The target is the subtilase-type protease inhibitor from Kutzneria.

Target sequence: MLRQLWVASLVLLSAVTVDQQGGVALRADEPQVGSELQLTKVAGAGDTVKRLERVLLCDPVGGDHPYGDAACHDLSVASSDFDHLPGDPNGVCATGSRHYDPVTVSATGIWEGTPITFEKTYDNPCKLRLHTGPVFEF

Starting nanobody (VHH), numbered sequentially along the chain: QVQLQESGGGLVQPGGSLRLSCAASGFTISSALMRWYRQAPGEEREFVAFILSGSDITNYADSVKGRFTISRDNGKNTLYLQMNSLKPEDTAVYFCVAFRRGADSSWGQGTQVTVSS

Here is the predicted structure of the unmutated complex.
Amino acid sequence: MLRQLWVASLVLLSAVTVDQQGGVALRADEPQVGSELQLTKVAGAGDTVKRLERVLLCDPVGGDHPYGDAACHDLSVASSDFDHLPGDPNGVCATGSRHYDPVTVSATGIWEGTPITFEKTYDNPCKLRLHTGPVFEF
Amino acid sequence: QVQLQESGGGLVQPGGSLRLSCAASGFTISSALMRWYRQAPGEEREFVAFILSGSDITNYADSVKGRFTISRDNGKNTLYLQMNSLKPEDTAVYFCVAFRRGADSSWGQGTQVTVSS
Repeated sequence: MLRQLWVASLVLLSAVTVDQQGGVALRADEPQVGSELQLTKVAGAGDTVKRLERVLLCDPVGGDHPYGDAACHDLSVASSDFDHLPGDPNGVCATGSRHYDPVTVSATGIWEGTPITFEKTYDNPCKLRLHTGPVFEF
Repeated sequence: QVQLQESGGGLVQPGGSLRLSCAASGFTISSALMRWYRQAPGEEREFVAFILSGSDITNYADSVKGRFTISRDNGKNTLYLQMNSLKPEDTAVYFCVAFRRGADSSWGQGTQVTVSS
């Protein structure tokens, strides 16, 4: 009597490949929410303001970003922390590119299922490039 | 074959409303990041609104925030733009665009919206 109950429990556990109950988050058939970002760059002042926008999709790369593979890579390395992007560590700003010429960048969307909102103003386009590398290079 | 077809444009008075539709074929609209753009004569193309794939997270250009609403009906495979409190500066050709992972972007041909007295 006890062995039959034990055997029935073991058979049910052994046959678990048929159907899994409960909220197992690692099932292969769950929708994958990838990474989808709108990236914006605004430069200039007054009547000469220029706004540029790009869609960046990752895993796999998509959208209209001209350097999408590099941007997705750098964001992955930084875990979507835009303040700590790898940037352009070998870049230098020539004297003529160091003047105050503010550029504001932003990102809105989802990174690996987590909502993202980011906005920052850099003193000039060269500093933007040094800090953000390919991510806002458009 | 992926196709996007806009409709619902026309002539409307200031303060009026229009609803634009973008019917999609060849892909499931909920699997794409969908955007509306607009372009007025002699001007660069301007972002209007987007809706993320698989969710209802949306965003809007400041110039339309509070007046325009982007939405989709997955049963009809159709994207919408509800435009209220229309102004003359909203006059443009409006385009819907689909961005899918691993594919080039797909554009509709556009629909004209004219806001004039």

All structures and effects described here come from a prediction model, not from measurement, and real binding may differ.

## Round 1: G102A

In the binder's CDR3, G102 makes a backbone-to-backbone hydrogen bond with target V61, and G102A gives it a methyl group. The mutation is predicted to be neutral, so the starting sequence remains the working design. Alanine keeps the same bond and adds no contact, which fits an interaction that needs only main-chain atoms.

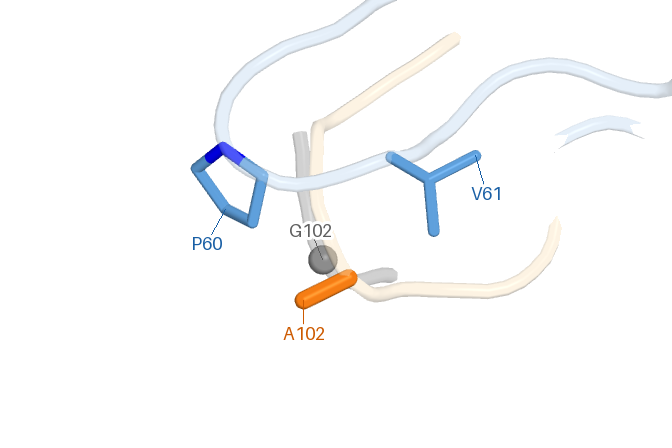
G102A beside target P60 and V61, with the old residue in gray, the new one in orange and the target's residues in blue. Only one of the repeated predictions is pictured each time, with dashes for its possible hydrogen bonds; the text counts only contacts that most of the models share.

## Round 2: L33F

L33F places an aromatic ring in CDR1, where leucine rests against target V55. Predicted affinity is much higher, and the variant becomes the working design. F33 retains V55 and also reaches target E36 and L57. The broad ring probably covers more of these neighboring strands than leucine can, burying additional nonpolar surface.

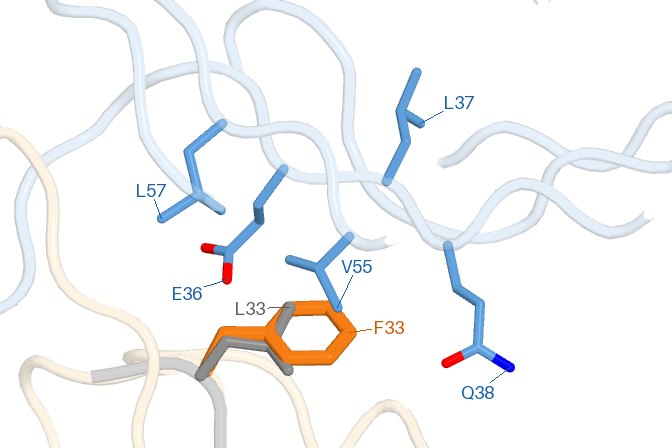
L33F with target E36, Q38, V55 and L57.

## Round 3: R35E/G54L

Binder R35, in CDR1, hydrogen-bonds to target Q38 and lies against Q38 and V55, while G54 in CDR2 has no consistent partner. R35E/G54L is predicted to weaken binding greatly and is dropped. The model no longer places the binder reliably. A negative charge near target E53 is a plausible cause, but the two mutations are not tested separately.

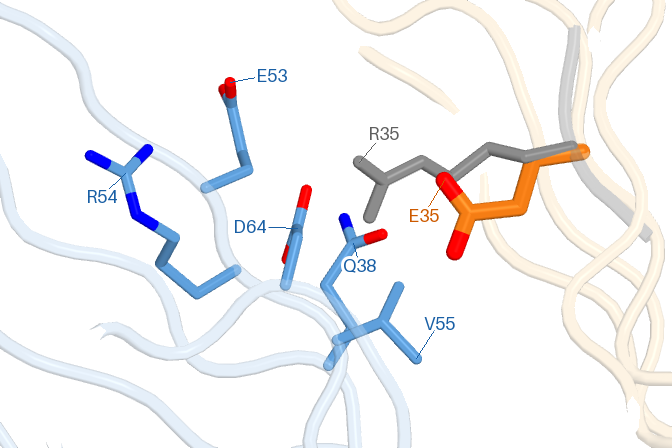
R35E laid onto the earlier design's pose, near target Q38, E53 and V55.

## Round 4: L52F/R101Y

L52F/R101Y introduces two rings. L52 in CDR2 contacts target E36, G109 and I110; R101 in CDR3 hydrogen-bonds to the backbone of target S35 and C58 and leans on L57 and P60. The pair is inferior by the score and is not kept.

Y101 touches target G34, S35, L57, C58 and P60 but makes neither hydrogen bond. F52 loses target I110, and binder F50 loses target T108. Either mutation could be responsible, and the tyrosine's wider contact apparently does not offset the losses.

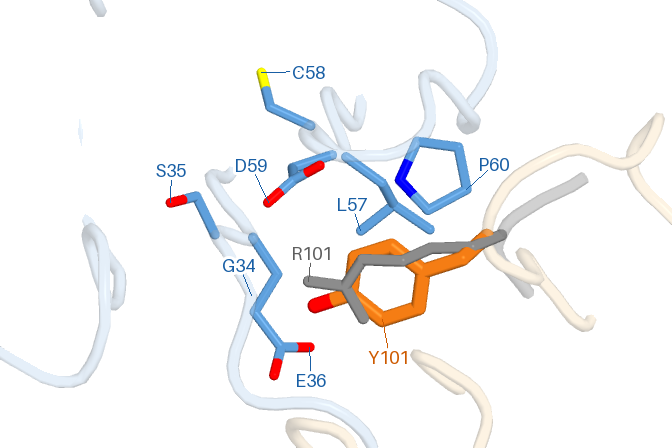
R101Y among target G34, S35, L57, C58 and P60.

## Round 5: F33L/S53I

F33L/S53I removes the ring lying on target E36, V55 and L57, and replaces a CDR2 serine that bonds to E36 through both backbone and side chain. Predicted affinity is lower, so the working design stands. L33 only grazes the ring's partners. I53 keeps the backbone bond but trades the hydroxyl's bond for packing against target E36 and L57. Given round 2, losing the ring probably contributes; the isoleucine's own effect is unclear.

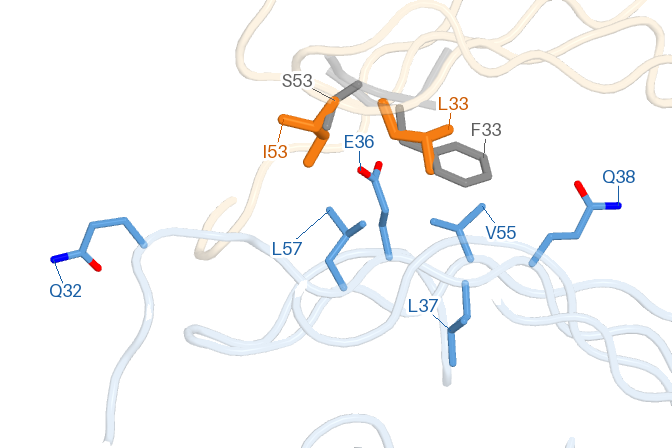
F33L/S53I with target E36, V55 and L57.

## Round 6: F33S

F33S exchanges the same ring, spanning target E36, V55 and L57, for a small polar group. By the model, this variant is far less likely to bind, and F33 stays. No dependable binding geometry emerges. Together with the leucine result, this suggests that the site rewards a large hydrophobic surface.

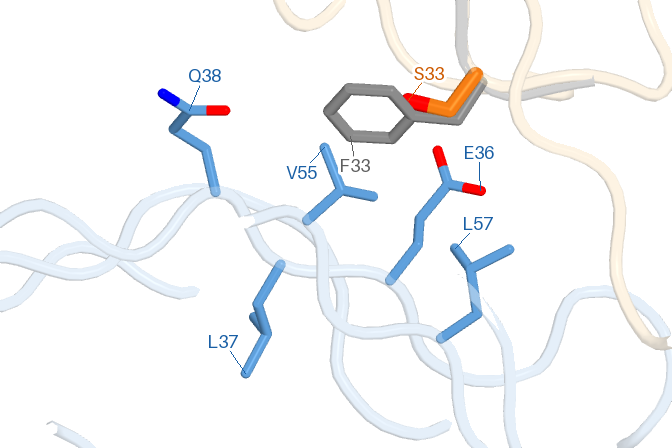
F33S near target E36, Q38, V55 and L57.

## Round 7: F99K/R101S

F99K/R101S alters two CDR3 residues: F99, which sits against target V55, G63 and D64, and R101, which bonds to the backbone of target S35 and C58. The combination is predicted to be strongly deleterious and is set aside. The binder's placement becomes uncertain. Lysine lacks a flat nonpolar face and serine lacks arginine's reach, so either or both may matter.

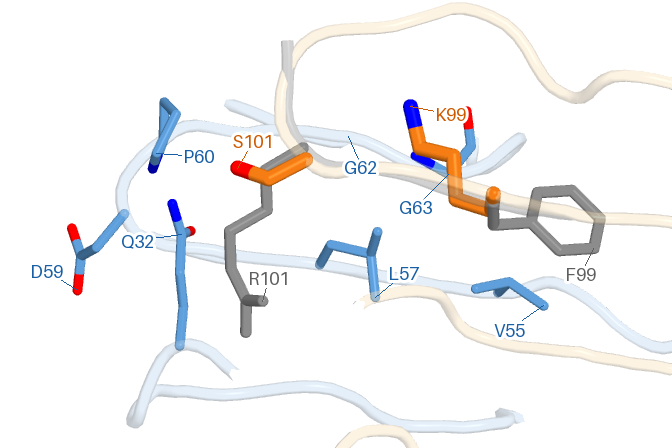
F99K/R101S overlaid on the earlier design's pose, with target V55, L57, P60 and G63.

## Round 8: S30H/R101K

S30H/R101K changes a CDR1 serine with no regular target contact and shortens the basic residue bridging target S35 and C58. Predicted affinity is much lower, and neither mutation is carried forward.

H30 also finds no regular partner. K101 keeps target L57, P60 and the bond to C58, but loses the bond to S35, a likely source of the decline. A new salt bridge between binder R35 and target E53 does not appear to compensate.

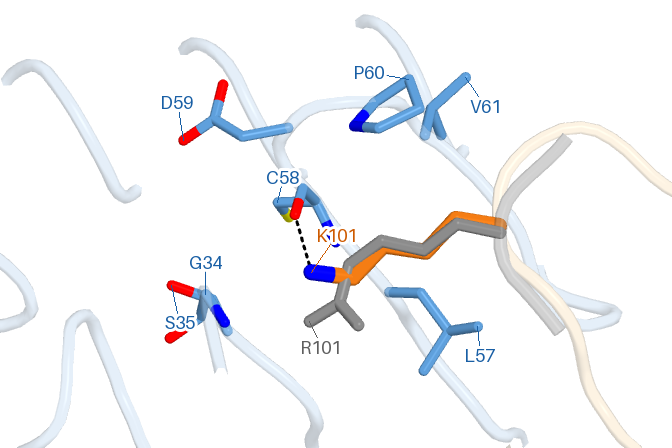
R101K with target S35, L57, C58 and P60.

## Round 9: L52Y

Binder L52 fits against target E36, G109 and I110, and L52Y makes it a larger, hydroxyl-bearing aromatic. The variant is far inferior by the score, so leucine is retained. The model settles on no clear complex from which to read contacts. Tyrosine may be too long or rigid for this spot, a reading consistent with phenylalanine's loss of target I110 in round 4.

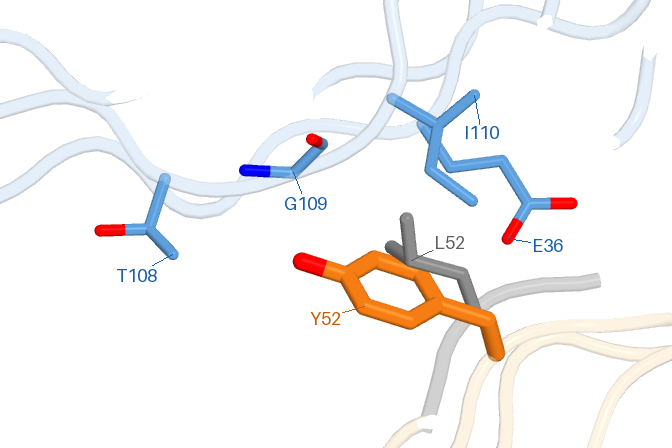
L52Y beside target E36, T108, G109 and I110.

## Round 10: R100I/R101S

In CDR3, R100 only brushes target L57 and G62, whereas R101 holds the backbone of target S35 and C58. R100I/R101S removes both charges. It is predicted to weaken binding sharply, leaving the working design unchanged. As in round 7, the binder has no well-defined position. The shared R101S is the natural suspect, although neither round isolates it.

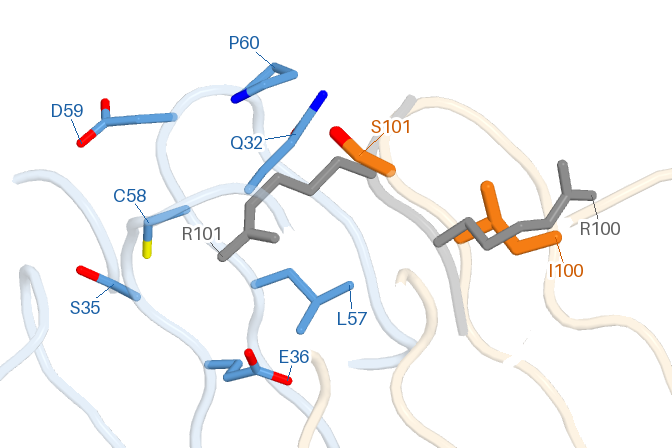
R100I/R101S superposed on the earlier design's pose, with target S35, L57, C58 and P60.

## Round 11: R101K

R101K now comes alone, replacing the arginine that bonds to target S35 and C58 and lies along L57 and P60. The model finds the variant much less likely to bind, and R101 stays.

Lysine again preserves the packing and the C58 bond while losing S35, and binder L52 loses contact with target E36. This mutation is thus enough for a decline like that of round 8. Positive charge alone seems insufficient: arginine's branched guanidinium can donate hydrogen bonds to separated backbone carbonyls that a single amino group struggles to span.

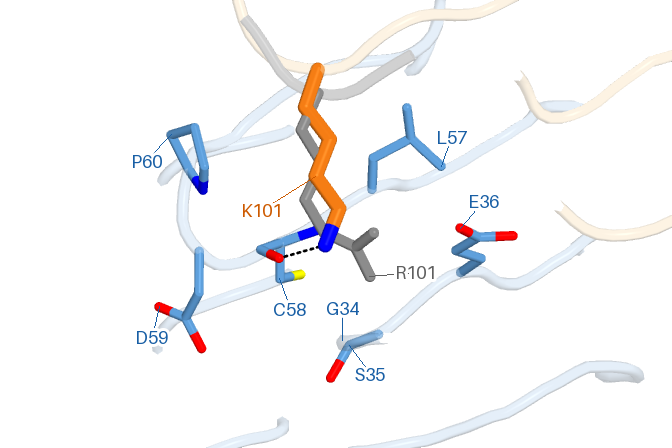
R101K among target S35, E36, L57, C58 and P60.

## Round 12: G54R/G102L

G54R/G102L gives side chains to two binder glycines. G54 has no persistent contact, and in the working design G102 only skims target P60 and V61. The pair is predicted to be beneficial, and both mutations join the working design.

L102 rests on target P60 and makes a backbone hydrogen bond with V61, while binder R101 gains a bond to the backbone of target P60. R54 has just a glancing contact with target Q32. Better seating of CDR3 is a reasonable explanation, but the credit cannot be divided between the mutations.

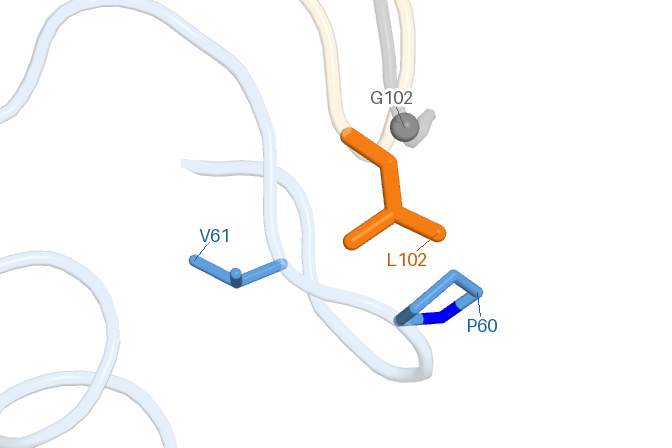
G102L beside target P60 and V61.

## Round 13: R101N

Binder R101 now bonds to the backbone of target S35, C58 and P60 and touches L57, P60 and V61. R101N substitutes a short, neutral amide. Predicted affinity is far lower, and the mutation is discarded. The modelled complex is too uncertain to interpret. Asparagine can donate hydrogen bonds, but it probably cannot reach across this set of acceptors.

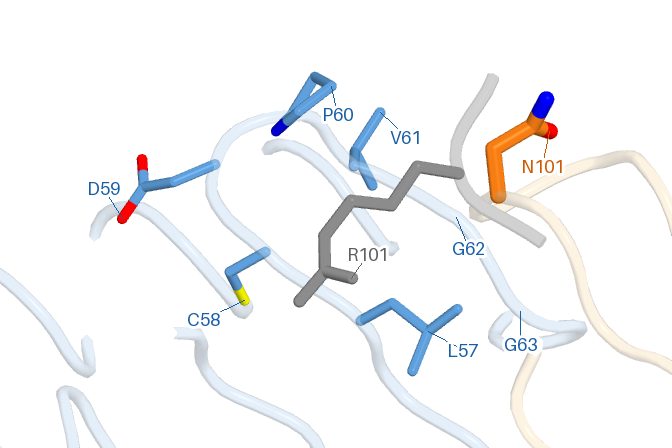
R101N laid onto the earlier design's pose, with target L57, C58, P60 and V61.

## Round 14: R35M

R35M puts a nonpolar chain in place of the binder arginine that hydrogen-bonds to target Q38. The mutation is predicted to be highly deleterious and is not adopted. No convincing bound arrangement remains. Methionine is long and flexible but has neither a side-chain donor nor a charge, suggesting that at least one of these matters here.

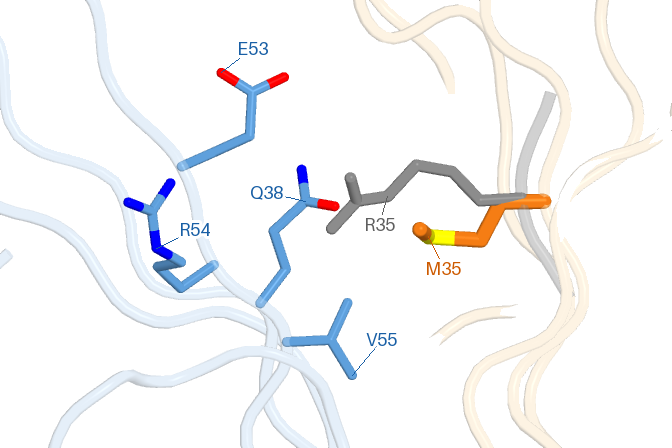
R35M overlaid on the earlier design's pose, near target Q38, E53 and V55.

## Round 15: R35K

R35K replaces the same partner of target Q38 with a slimmer basic residue. This is predicted to strengthen binding, and K35 enters the working design. Lysine keeps the Q38 hydrogen bond and adds packing against target V55. With only one hydrogen-bond partner to satisfy, unlike at binder position 101, an amino group appears sufficient, and its chain may fit more snugly.

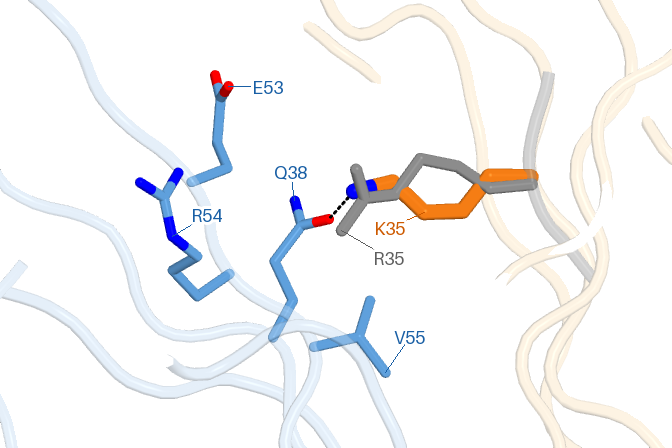
R35K with target Q38, E53 and V55.

## Round 16: K35H

K35H installs an imidazole ring where binder lysine bonds to target Q38 and rests on V55. By the score the variant is inferior, so K35 is kept. H35 scarcely reaches either residue, probably because it is shorter, and it is also likely to be mostly uncharged. Binder R101 gains a salt bridge with target E36, which seems not to make up the difference.

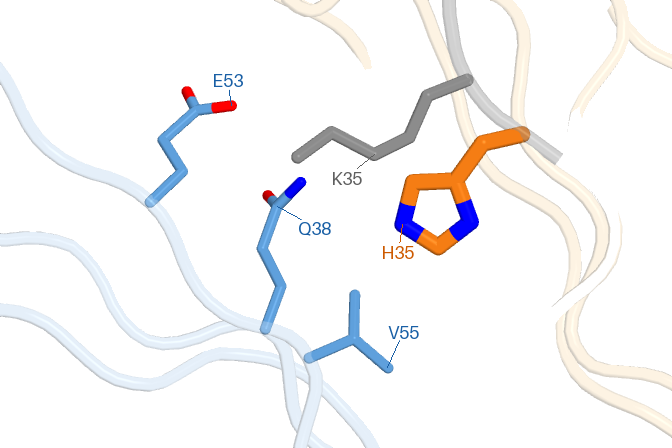
K35H with target Q38, E53 and V55.

## The resulting design

The best design overall carries L33F/R35K/G54R/G102L. Its predicted affinity is much higher than that of the starting nanobody, and its interface is modelled with confidence.

Final sequence: QVQLQESGGGLVQPGGSLRLSCAASGFTISSAFMKWYRQAPGEEREFVAFILSRSDITNYADSVKGRFTISRDNGKNTLYLQMNSLKPEDTAVYFCVAFRRLADSSWGQGTQVTVSS

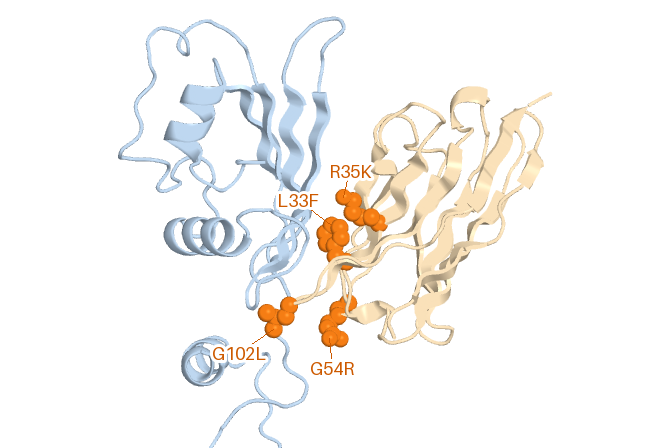
The whole final complex, with the target in pale blue, the binder in pale orange and the side chains that differ from the start as orange spheres.

## What the target wants

On the target's strands, the predictions favor a broad hydrophobic ring at binder position 33, covering target E36, V55 and L57. At binder position 35 they favor a long, positively charged donor for target Q38, with lysine ahead of arginine. At binder position 101 they favor arginine, which links the backbone of target S35, C58 and P60. Binder L102 against target P60 is favored in company with R54.

Binder L52 and F99 supply further packing, and S53 hydrogen-bonds to target E36, although F99 and S53 are changed only alongside other mutations. Binder F47, F50 and N59 complete the interface around target Q38, E53 and T108, and their preferences are untested.

The predictions argue against smaller side chains at binder position 33, acidic, nonpolar or short ones at 35, and aromatic bulk, particularly tyrosine, at 52. They also disfavor every variant tried that replaces R101, even with lysine.